Nanobody variants against a Listeria DUF1433 domain-containing protein

Target, a DUF1433 domain-containing protein from Listeria: MKHLENRALFNEQKEKVTLYLKHNIPDFKTVTFTNEEFNPIGISIDGYINTDKNLSFTAGKDVKIFSCSDELDKMFKEPRKGYDEILSGLKSYED

Starting nanobody, numbered sequentially along the chain: EVQLVESGGGVVQPGGSLRLSCVASRIIFSLRVMAWYRQTPGNQRDWLATIFNDGSAYYADSVKGRFTVSRDNAKNTVYLQMNSLRPEDTALYYCRDSVTGYWGQGTLVTVSS

A model of the two together, with the target as the first chain:
Amino acid sequence: MKHLENRALFNEQKEKVTLYLKHNIPDFKTVTFTNEEFNPIGISIDGYINTDKNLSFTAGKDVKIFSCSDELDKMFKEPRKGYDEILSGLKSYED
Amino acid sequence: EVQLVESGGGVVQPGGSLRLSCVASRIIFSLRVMAWYRQTPGNQRDWLATIFNDGSAYYADSVKGRFTVSRDNAKNTVYLQMNSLRPEDTALYYCRDSVTGYWGQGTLVTVSS
Repeated sequence: MKHLENRALFNEQKEKVTLYLKHNIPDFKTVTFTNEEFNPIGISIDGYINTDKNLSFTAGKDVKIFSCSDELDKMFKEPRKGYDEILSGLKSYED
Repeated sequence: EVQLVESGGGVVQPGGSLRLSCVASRIIFSLRVMAWYRQTPGNQRDWLATIFNDGSAYYADSVKGRFTVSRDNAKNTVYLQMNSLRPEDTALYYCRDSVTGYWGQGTLVTVSS
């Protein structure tokens, strides 16, 4: 039961990370998820973008923590939007 | 409330192809981010692909090159074209509105010889 719940949380997190990457990185083309881990701080999801392992990241639950390589950091548009801000914008449908 | 109805599932031989459809209602579909997932019995739903309102699409590694997601905003429909199907692709396939988190009822795909 507990491990099944943890697995479900990771799978939804991939979609959330993808949304975050898409919104903040104009040259975002692909994502590859390499590791999923439950640790003392919670959920950790690792990956890289654009088939380039140097463009690597680690994301926490609901993308509340996001860290990445220097190479990936340079690809972000500024100012960056957090996942909750992005989701709120998507929910505020215009007509 | 959002309503999502998947269709197009069936039985197919390995190497075959199927096209799944998901018709959405009660949303401004052209503004939505839509996703496909699949689930085997006793297991969790696995993310397969997400298609954004601008038509850009992103895939899990397990299906890249074999599956293609697309949308027809005039028909409020998202599609999953599945090629080179393998027995491990046997699952219940769901579409999802990524913004609200609503799920469809699923359509069953069985790949067996």

All structures and binding outcomes here were predicted by computation, and none was measured.

The predicted affinity of the Asp54→Val variant came out far behind that of the starting nanobody. Asp54, in CDR2, had formed a salt bridge with the target's Lys22. Valine has no charge to offer lysine, which may explain why no reliable binding pose emerged.

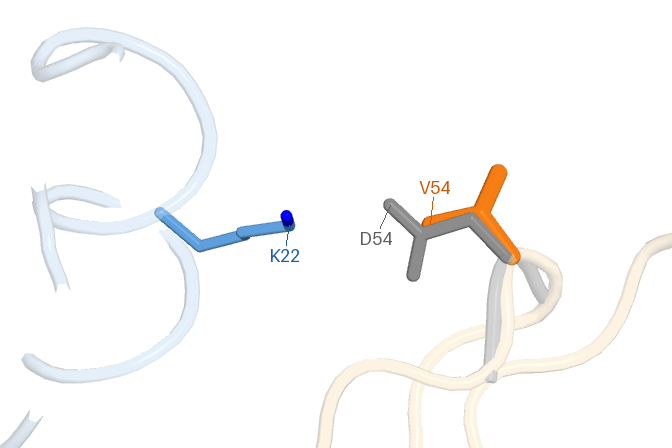
Asp54→Val laid onto the earlier pose by target Lys22, with the old side chain gray, the new one orange and target residues blue. Each close-up shows one of several predicted models, with close polar atoms joined by dashes; the text counts only contacts that most of the models share.

When Arg32→Tyr was introduced in CDR1 of the starting design, the modelled complex was much weaker. Arg32 had made no steady target contact and the variant could not be placed confidently, so the contacts did not explain the loss.

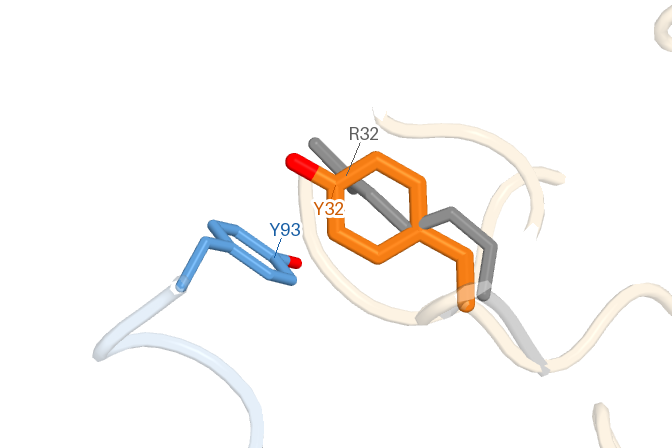
Arg32→Tyr laid onto the earlier pose near target Tyr93.

Edited by Arg32→Asp, Ser56→Ala and Tyr59→Gln, the starting binder was expected to bind far less strongly, and its pose became uncertain. In CDR2, Ser56 had hydrogen-bonded to target Lys22, which alanine's side chain cannot do, while Tyr59 had only grazed target Val31. The charge at binder position 32 was also reversed, so no single replacement could be blamed.

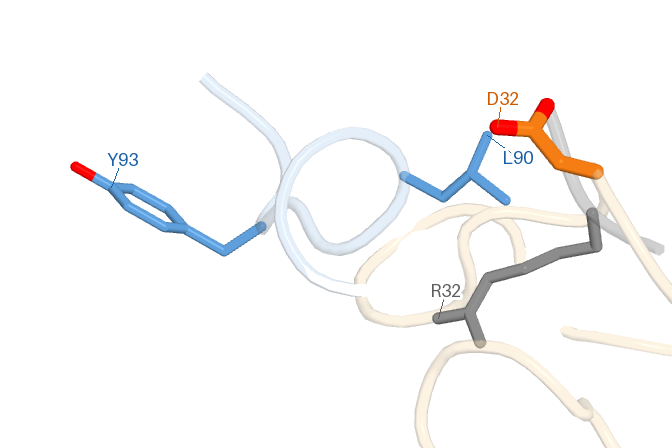
Arg32→Asp near target Leu90 and Tyr93.

Binding was computed for Asp54→Gly in the starting design, and the replacement hurt it badly. No dependable pose remained. Glycine removes the carboxylate without adding bulk, which pointed to the lost salt bridge with target Lys22 more than to crowding.

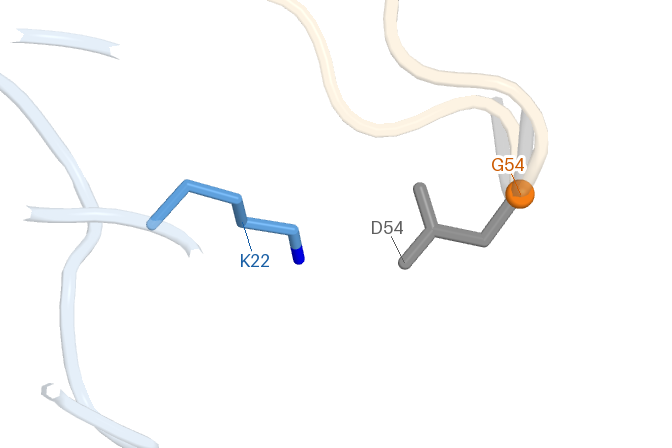
Asp54→Gly laid onto the earlier pose by target Lys22.

A variant combining Arg32→Tyr, Val33→Leu and Val99→Ile fell far behind the start in predicted affinity and had no settled pose. Neither CDR1 residue had touched the target steadily, whereas Val99, in CDR3, had rested against target Leu90 and Lys91. Arg32→Tyr had been very costly alone, so little could be learned about the other two replacements.

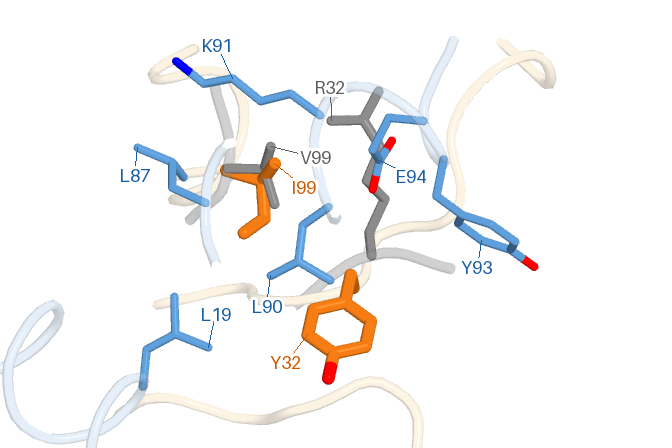
Val99→Ile and Arg32→Tyr with target Leu19, Leu87, Leu90, Lys91, Tyr93 and Glu94.

With Ser56→Tyr introduced, the predicted complex was much weaker than the starting one and could not be modelled confidently. Tyrosine keeps a hydroxyl but holds it at the end of a large ring, probably too far out to reproduce serine's hydrogen bond to target Lys22.

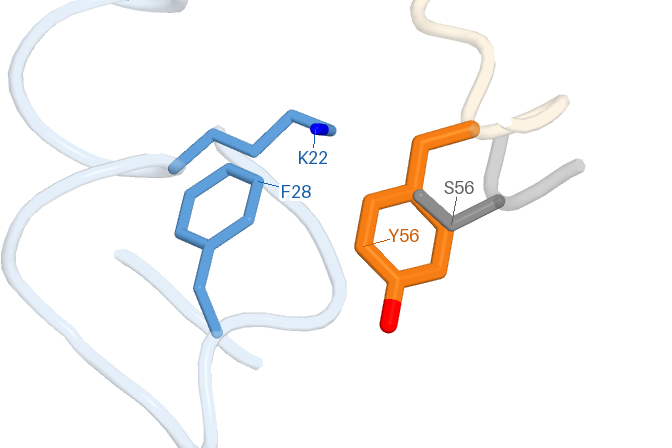
Ser56→Tyr near target Lys22 and Phe28.

Given Arg32→His, the starting binder was predicted to bind about as strongly as before. Like arginine, histidine made no steady target contact. The nanobody took a different pose, however, so the tie did not show that histidine suited the original one. The replacement was not kept.

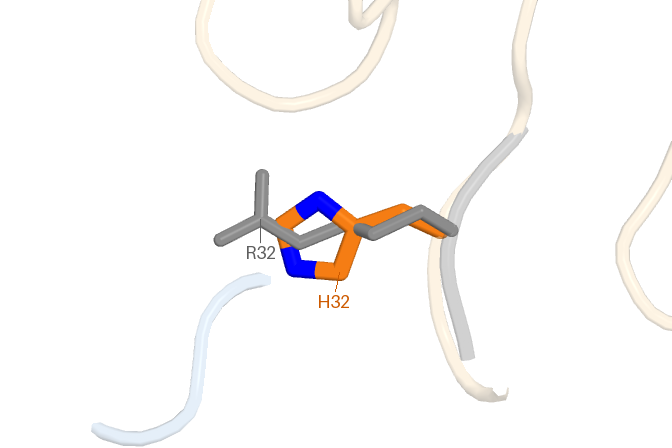
Arg32→His with the old binder laid onto the new pose and no target residue close enough to draw.

Arg32→Asp, Val33→Leu and Val99→Ala were evaluated together and greatly hurt predicted binding relative to the start, leaving no trustworthy pose. Alanine offers less surface than valine to target Leu90 and Lys91, but its effect could not be separated from the charge reversal and added bulk in CDR1.

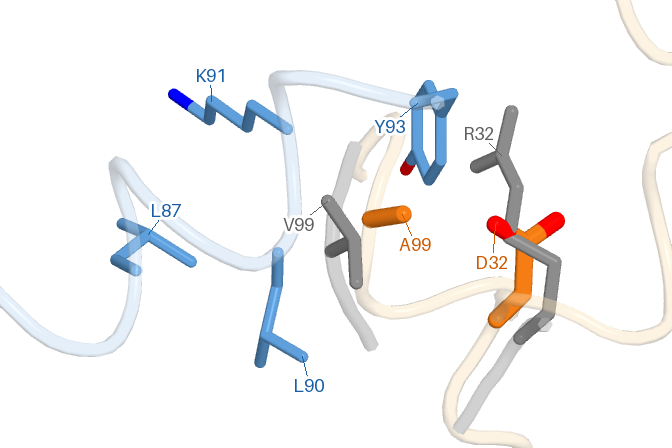
Val99→Ala and Arg32→Asp laid onto the earlier pose near target Leu87, Leu90, Lys91 and Tyr93.

The computed affinity of a variant with Ile28→His, Thr50→Leu and Asp54→Gln trailed the start by a wide margin, and its placement was uncertain. Ile28, in CDR1, had only brushed target Tyr93 and Glu94, as Thr50, in CDR2, had target Glu15. Losing the Asp54 salt bridge was a plausible cause, though this variant did not isolate it.

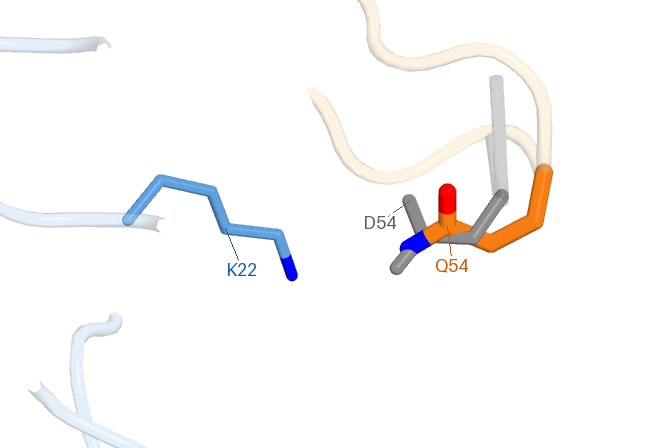
Asp54→Gln laid onto the earlier pose by target Lys22.

When Tyr58→Gly was made in CDR2 of the starting design, the modelled complex was far weaker. Tyr58 had lain against target Thr18, Lys22, Phe28 and Lys29 and hydrogen-bonded to the Phe28 backbone. Glycine leaves that patch uncovered, which probably explained the lack of a reliable pose.

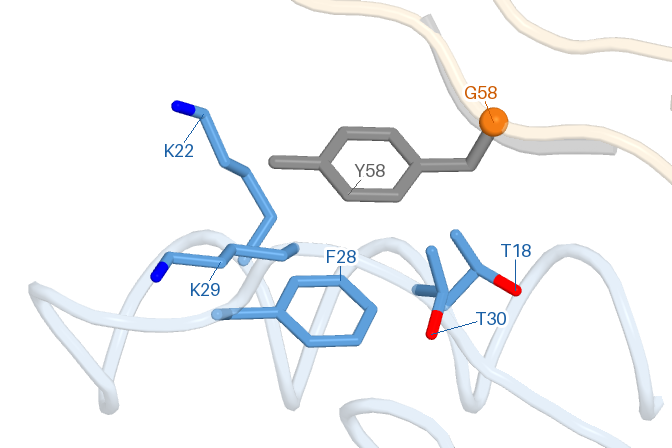
Tyr58→Gly laid onto the earlier pose by target Thr18, Lys22, Phe28, Lys29 and Thr30.

Edited by Leu31→Ile, Arg32→Lys and Val99→Ile, the starting binder was expected to bind far more strongly. In CDR1, Ile31 gave up leucine's packing against target Tyr93, but Lys32 gained a hydrogen bond to the target's Leu90 backbone. Ile99 kept the contact with target Leu90 and Lys91, using a slightly larger nonpolar side chain. The new bond and fuller packing may both have helped, but neither was isolated. This became the best design so far, and all three replacements were carried forward.

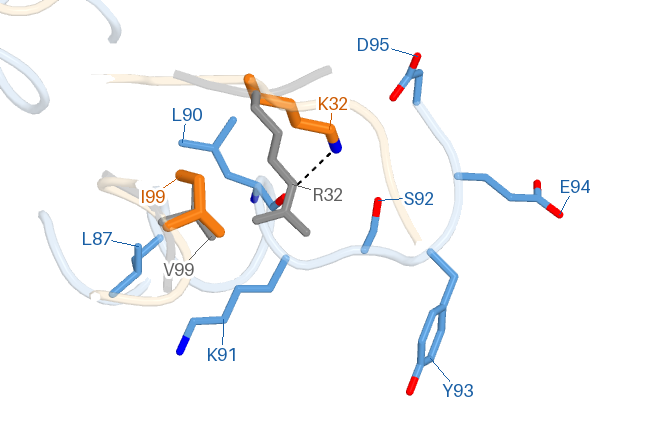
Val99→Ile and Arg32→Lys with target Leu87 and the stretch from Leu90 to Asp95.

Binding was computed for Asp54→Gln alone in this new background, and it suffered greatly, with no convincing pose. Glutamine can form hydrogen bonds but is neutral and longer than aspartate. Together with the valine and glycine variants, this suggested that target Lys22 needed a negatively charged partner here.

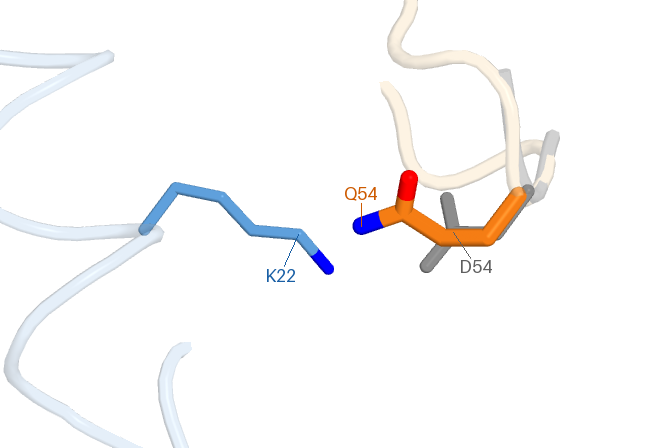
Asp54→Gln laid onto the earlier pose beside target Lys22.

Set against the best design so far, the Phe52→Trp variant came out far behind in predicted affinity. Phe52, in CDR2, had packed against Leu19, Lys22 and His23 on a target helix. The variant could not be positioned reliably, perhaps because tryptophan's larger ring system did not fit that space.

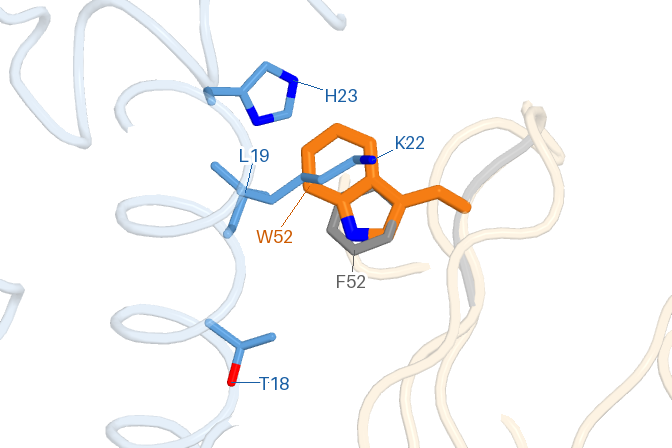
Phe52→Trp laid onto the earlier pose by target Thr18, Leu19, Lys22 and His23.

When Lys32→Phe was introduced into the best design so far, the predicted complex was much weaker and its pose doubtful. Phenylalanine's side chain cannot donate the hydrogen bond that lysine had made to the target's Leu90 backbone. That could not be the whole story at this position, since tyrosine had also fared badly when there was no such bond to lose.

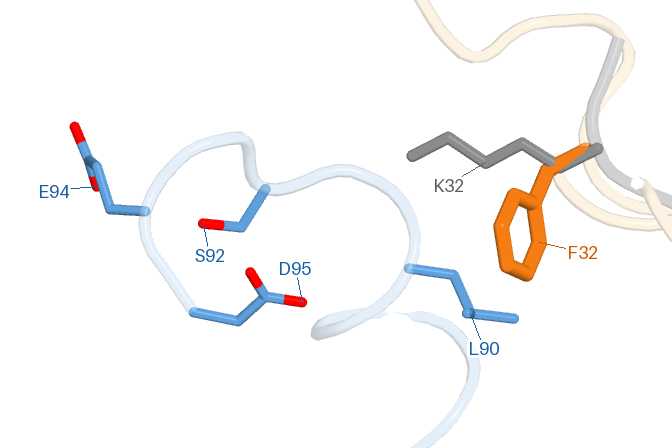
Lys32→Phe near target Leu90, Ser92, Glu94 and Asp95.

With Gly55→Asp in CDR2, the binder was predicted to bind more strongly than the best design so far. Neither glycine nor aspartate touched the target steadily, but the binder's Lys32 gained a hydrogen bond to the backbone of target Tyr93. The benefit may therefore have been indirect, through loop shape or how the nanobody sat. Asp55 was carried forward in the new best design.

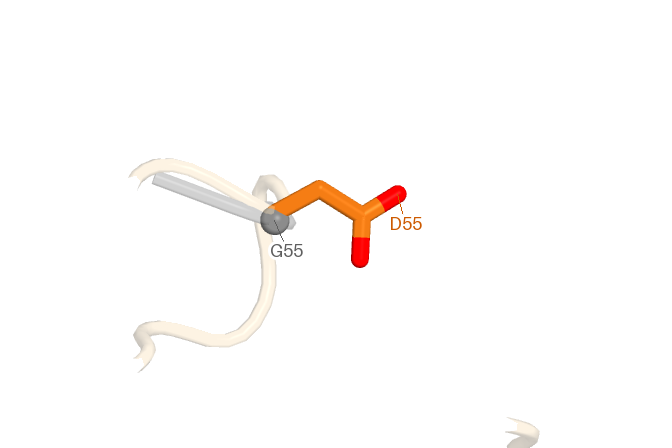
Gly55→Asp, with no target residue close enough to draw.

Tyr58→His was evaluated in that design and hurt computed binding severely, leaving the pose unresolved. Histidine is aromatic, but its smaller, more polar ring probably could neither cover target Thr18, Lys22, Phe28 and Lys29 nor reach the Phe28 backbone as tyrosine had.

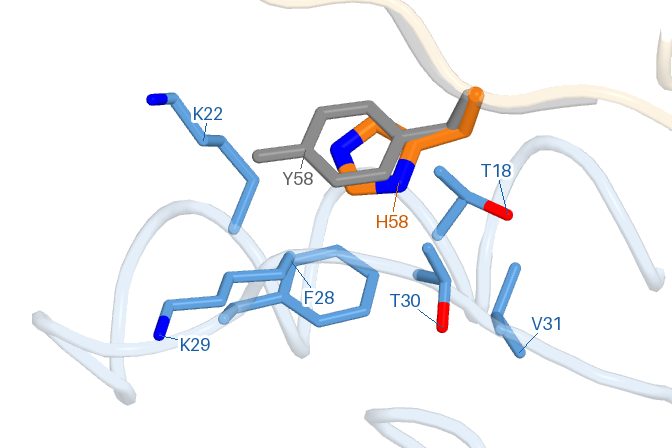
Tyr58→His laid onto the earlier pose by target Thr18, Lys22 and Phe28 through Val31.

The predicted affinity of the Ser56→Glu variant came out far behind the best design so far. Glutamate turned serine's hydrogen bond with target Lys22 into a salt bridge, and the binder's Tyr58 gained a hydrogen bond to the same lysine. Elsewhere, the binder's Ala35 lost its packing on target Glu15, and Arg96 in CDR3 lost both packing and a salt bridge with target Glu12. The longer side chain may have shifted the nanobody, so that the local gain cost more across the interface.

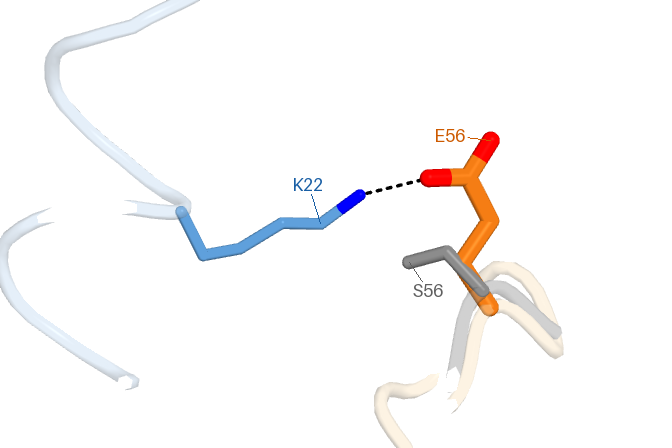
Ser56→Glu beside target Lys22.

When Ile99→Gln was introduced, the modelled complex was far weaker than that of the best design so far, with no dependable pose. Isoleucine had packed against target Leu90 and Lys91. A polar amide is probably a poor match for leucine and the hydrocarbon stem of lysine.

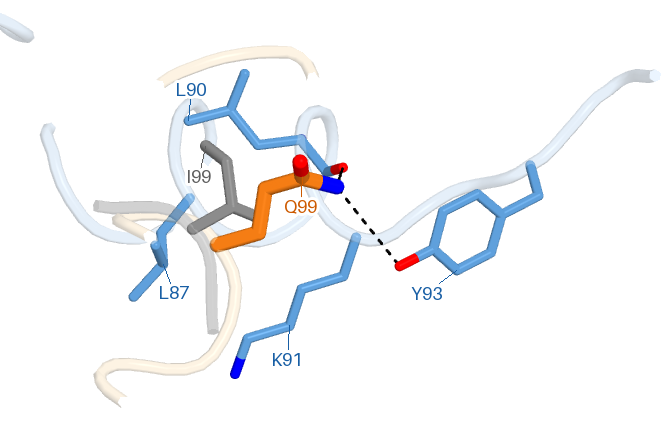
Ile99→Gln near target Leu87, Leu90, Lys91 and Tyr93.

Edited by Tyr58→Lys, the best design so far was expected to bind much less strongly and could not be placed confidently. A flexible, positive side chain replaced the flat ring next to target Lys22 and Lys29. Repulsion may have contributed, but the glycine and histidine results suggested that losing tyrosine's packing and backbone hydrogen bond was enough.

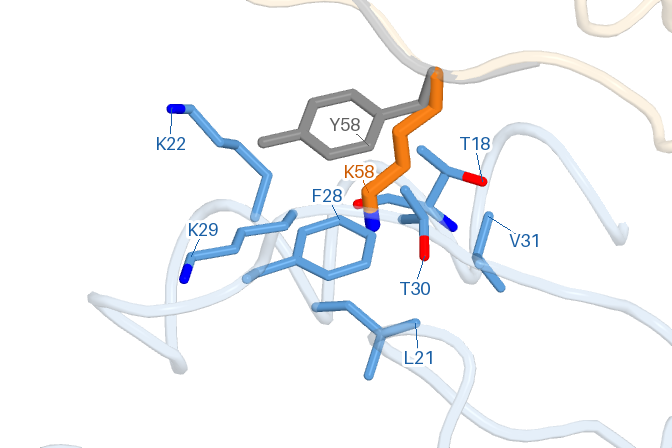
Tyr58→Lys laid onto the earlier pose by target Thr18, Leu21, Lys22 and Phe28 through Val31.

The best design overall carried Leu31→Ile, Arg32→Lys, Gly55→Asp and Val99→Ile. It had a confidently modelled interface and was predicted to bind far better than the start.

Final nanobody: EVQLVESGGGVVQPGGSLRLSCVASRIIFSIKVMAWYRQTPGNQRDWLATIFNDDSAYYADSVKGRFTVSRDNAKNTVYLQMNSLRPEDTALYYCRDSITGYWGQGTLVTVSS

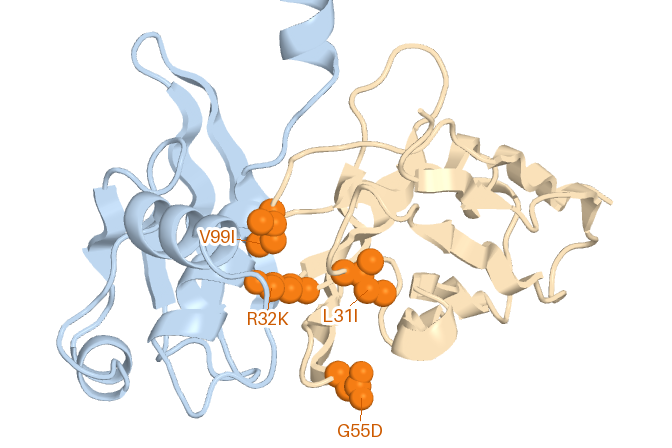
The whole final complex, with the target pale blue, the binder pale orange and side chains differing from the start as orange spheres.

The predictions favored a closely fitted CDR2 around target Lys22: aspartate at 54 for the salt bridge, a small hydrogen-bonding serine at 56, phenylalanine at 52 against the helix, and tyrosine at 58 for packing and the bond to the target's Phe28 backbone. Aspartate at binder position 55 helped without steady contact. Near target Leu90 to Tyr93, they favored lysine at 32 to bond with the backbone and nonpolar isoleucine at 99, though these arrived together with Ile31.

The rest of the modelled interface was never varied. The binder's Ala35, Tyr37, Trp47, Arg96 and Ser98 gathered around target Glu15, with Arg96 pairing with both it and Glu12. Framework Gln44 met target Asn11, while Asp61 and Lys64 met the target strand at Val31 and Thr32.

The predictions argued against neutral residues at binder position 54, larger ones at 52 or 56, tyrosine or phenylalanine at 32, a polar amide at 99, and giving up Tyr58. They also disfavored adding a salt bridge to target Lys22 at the expense of contacts with target Glu12 and Glu15.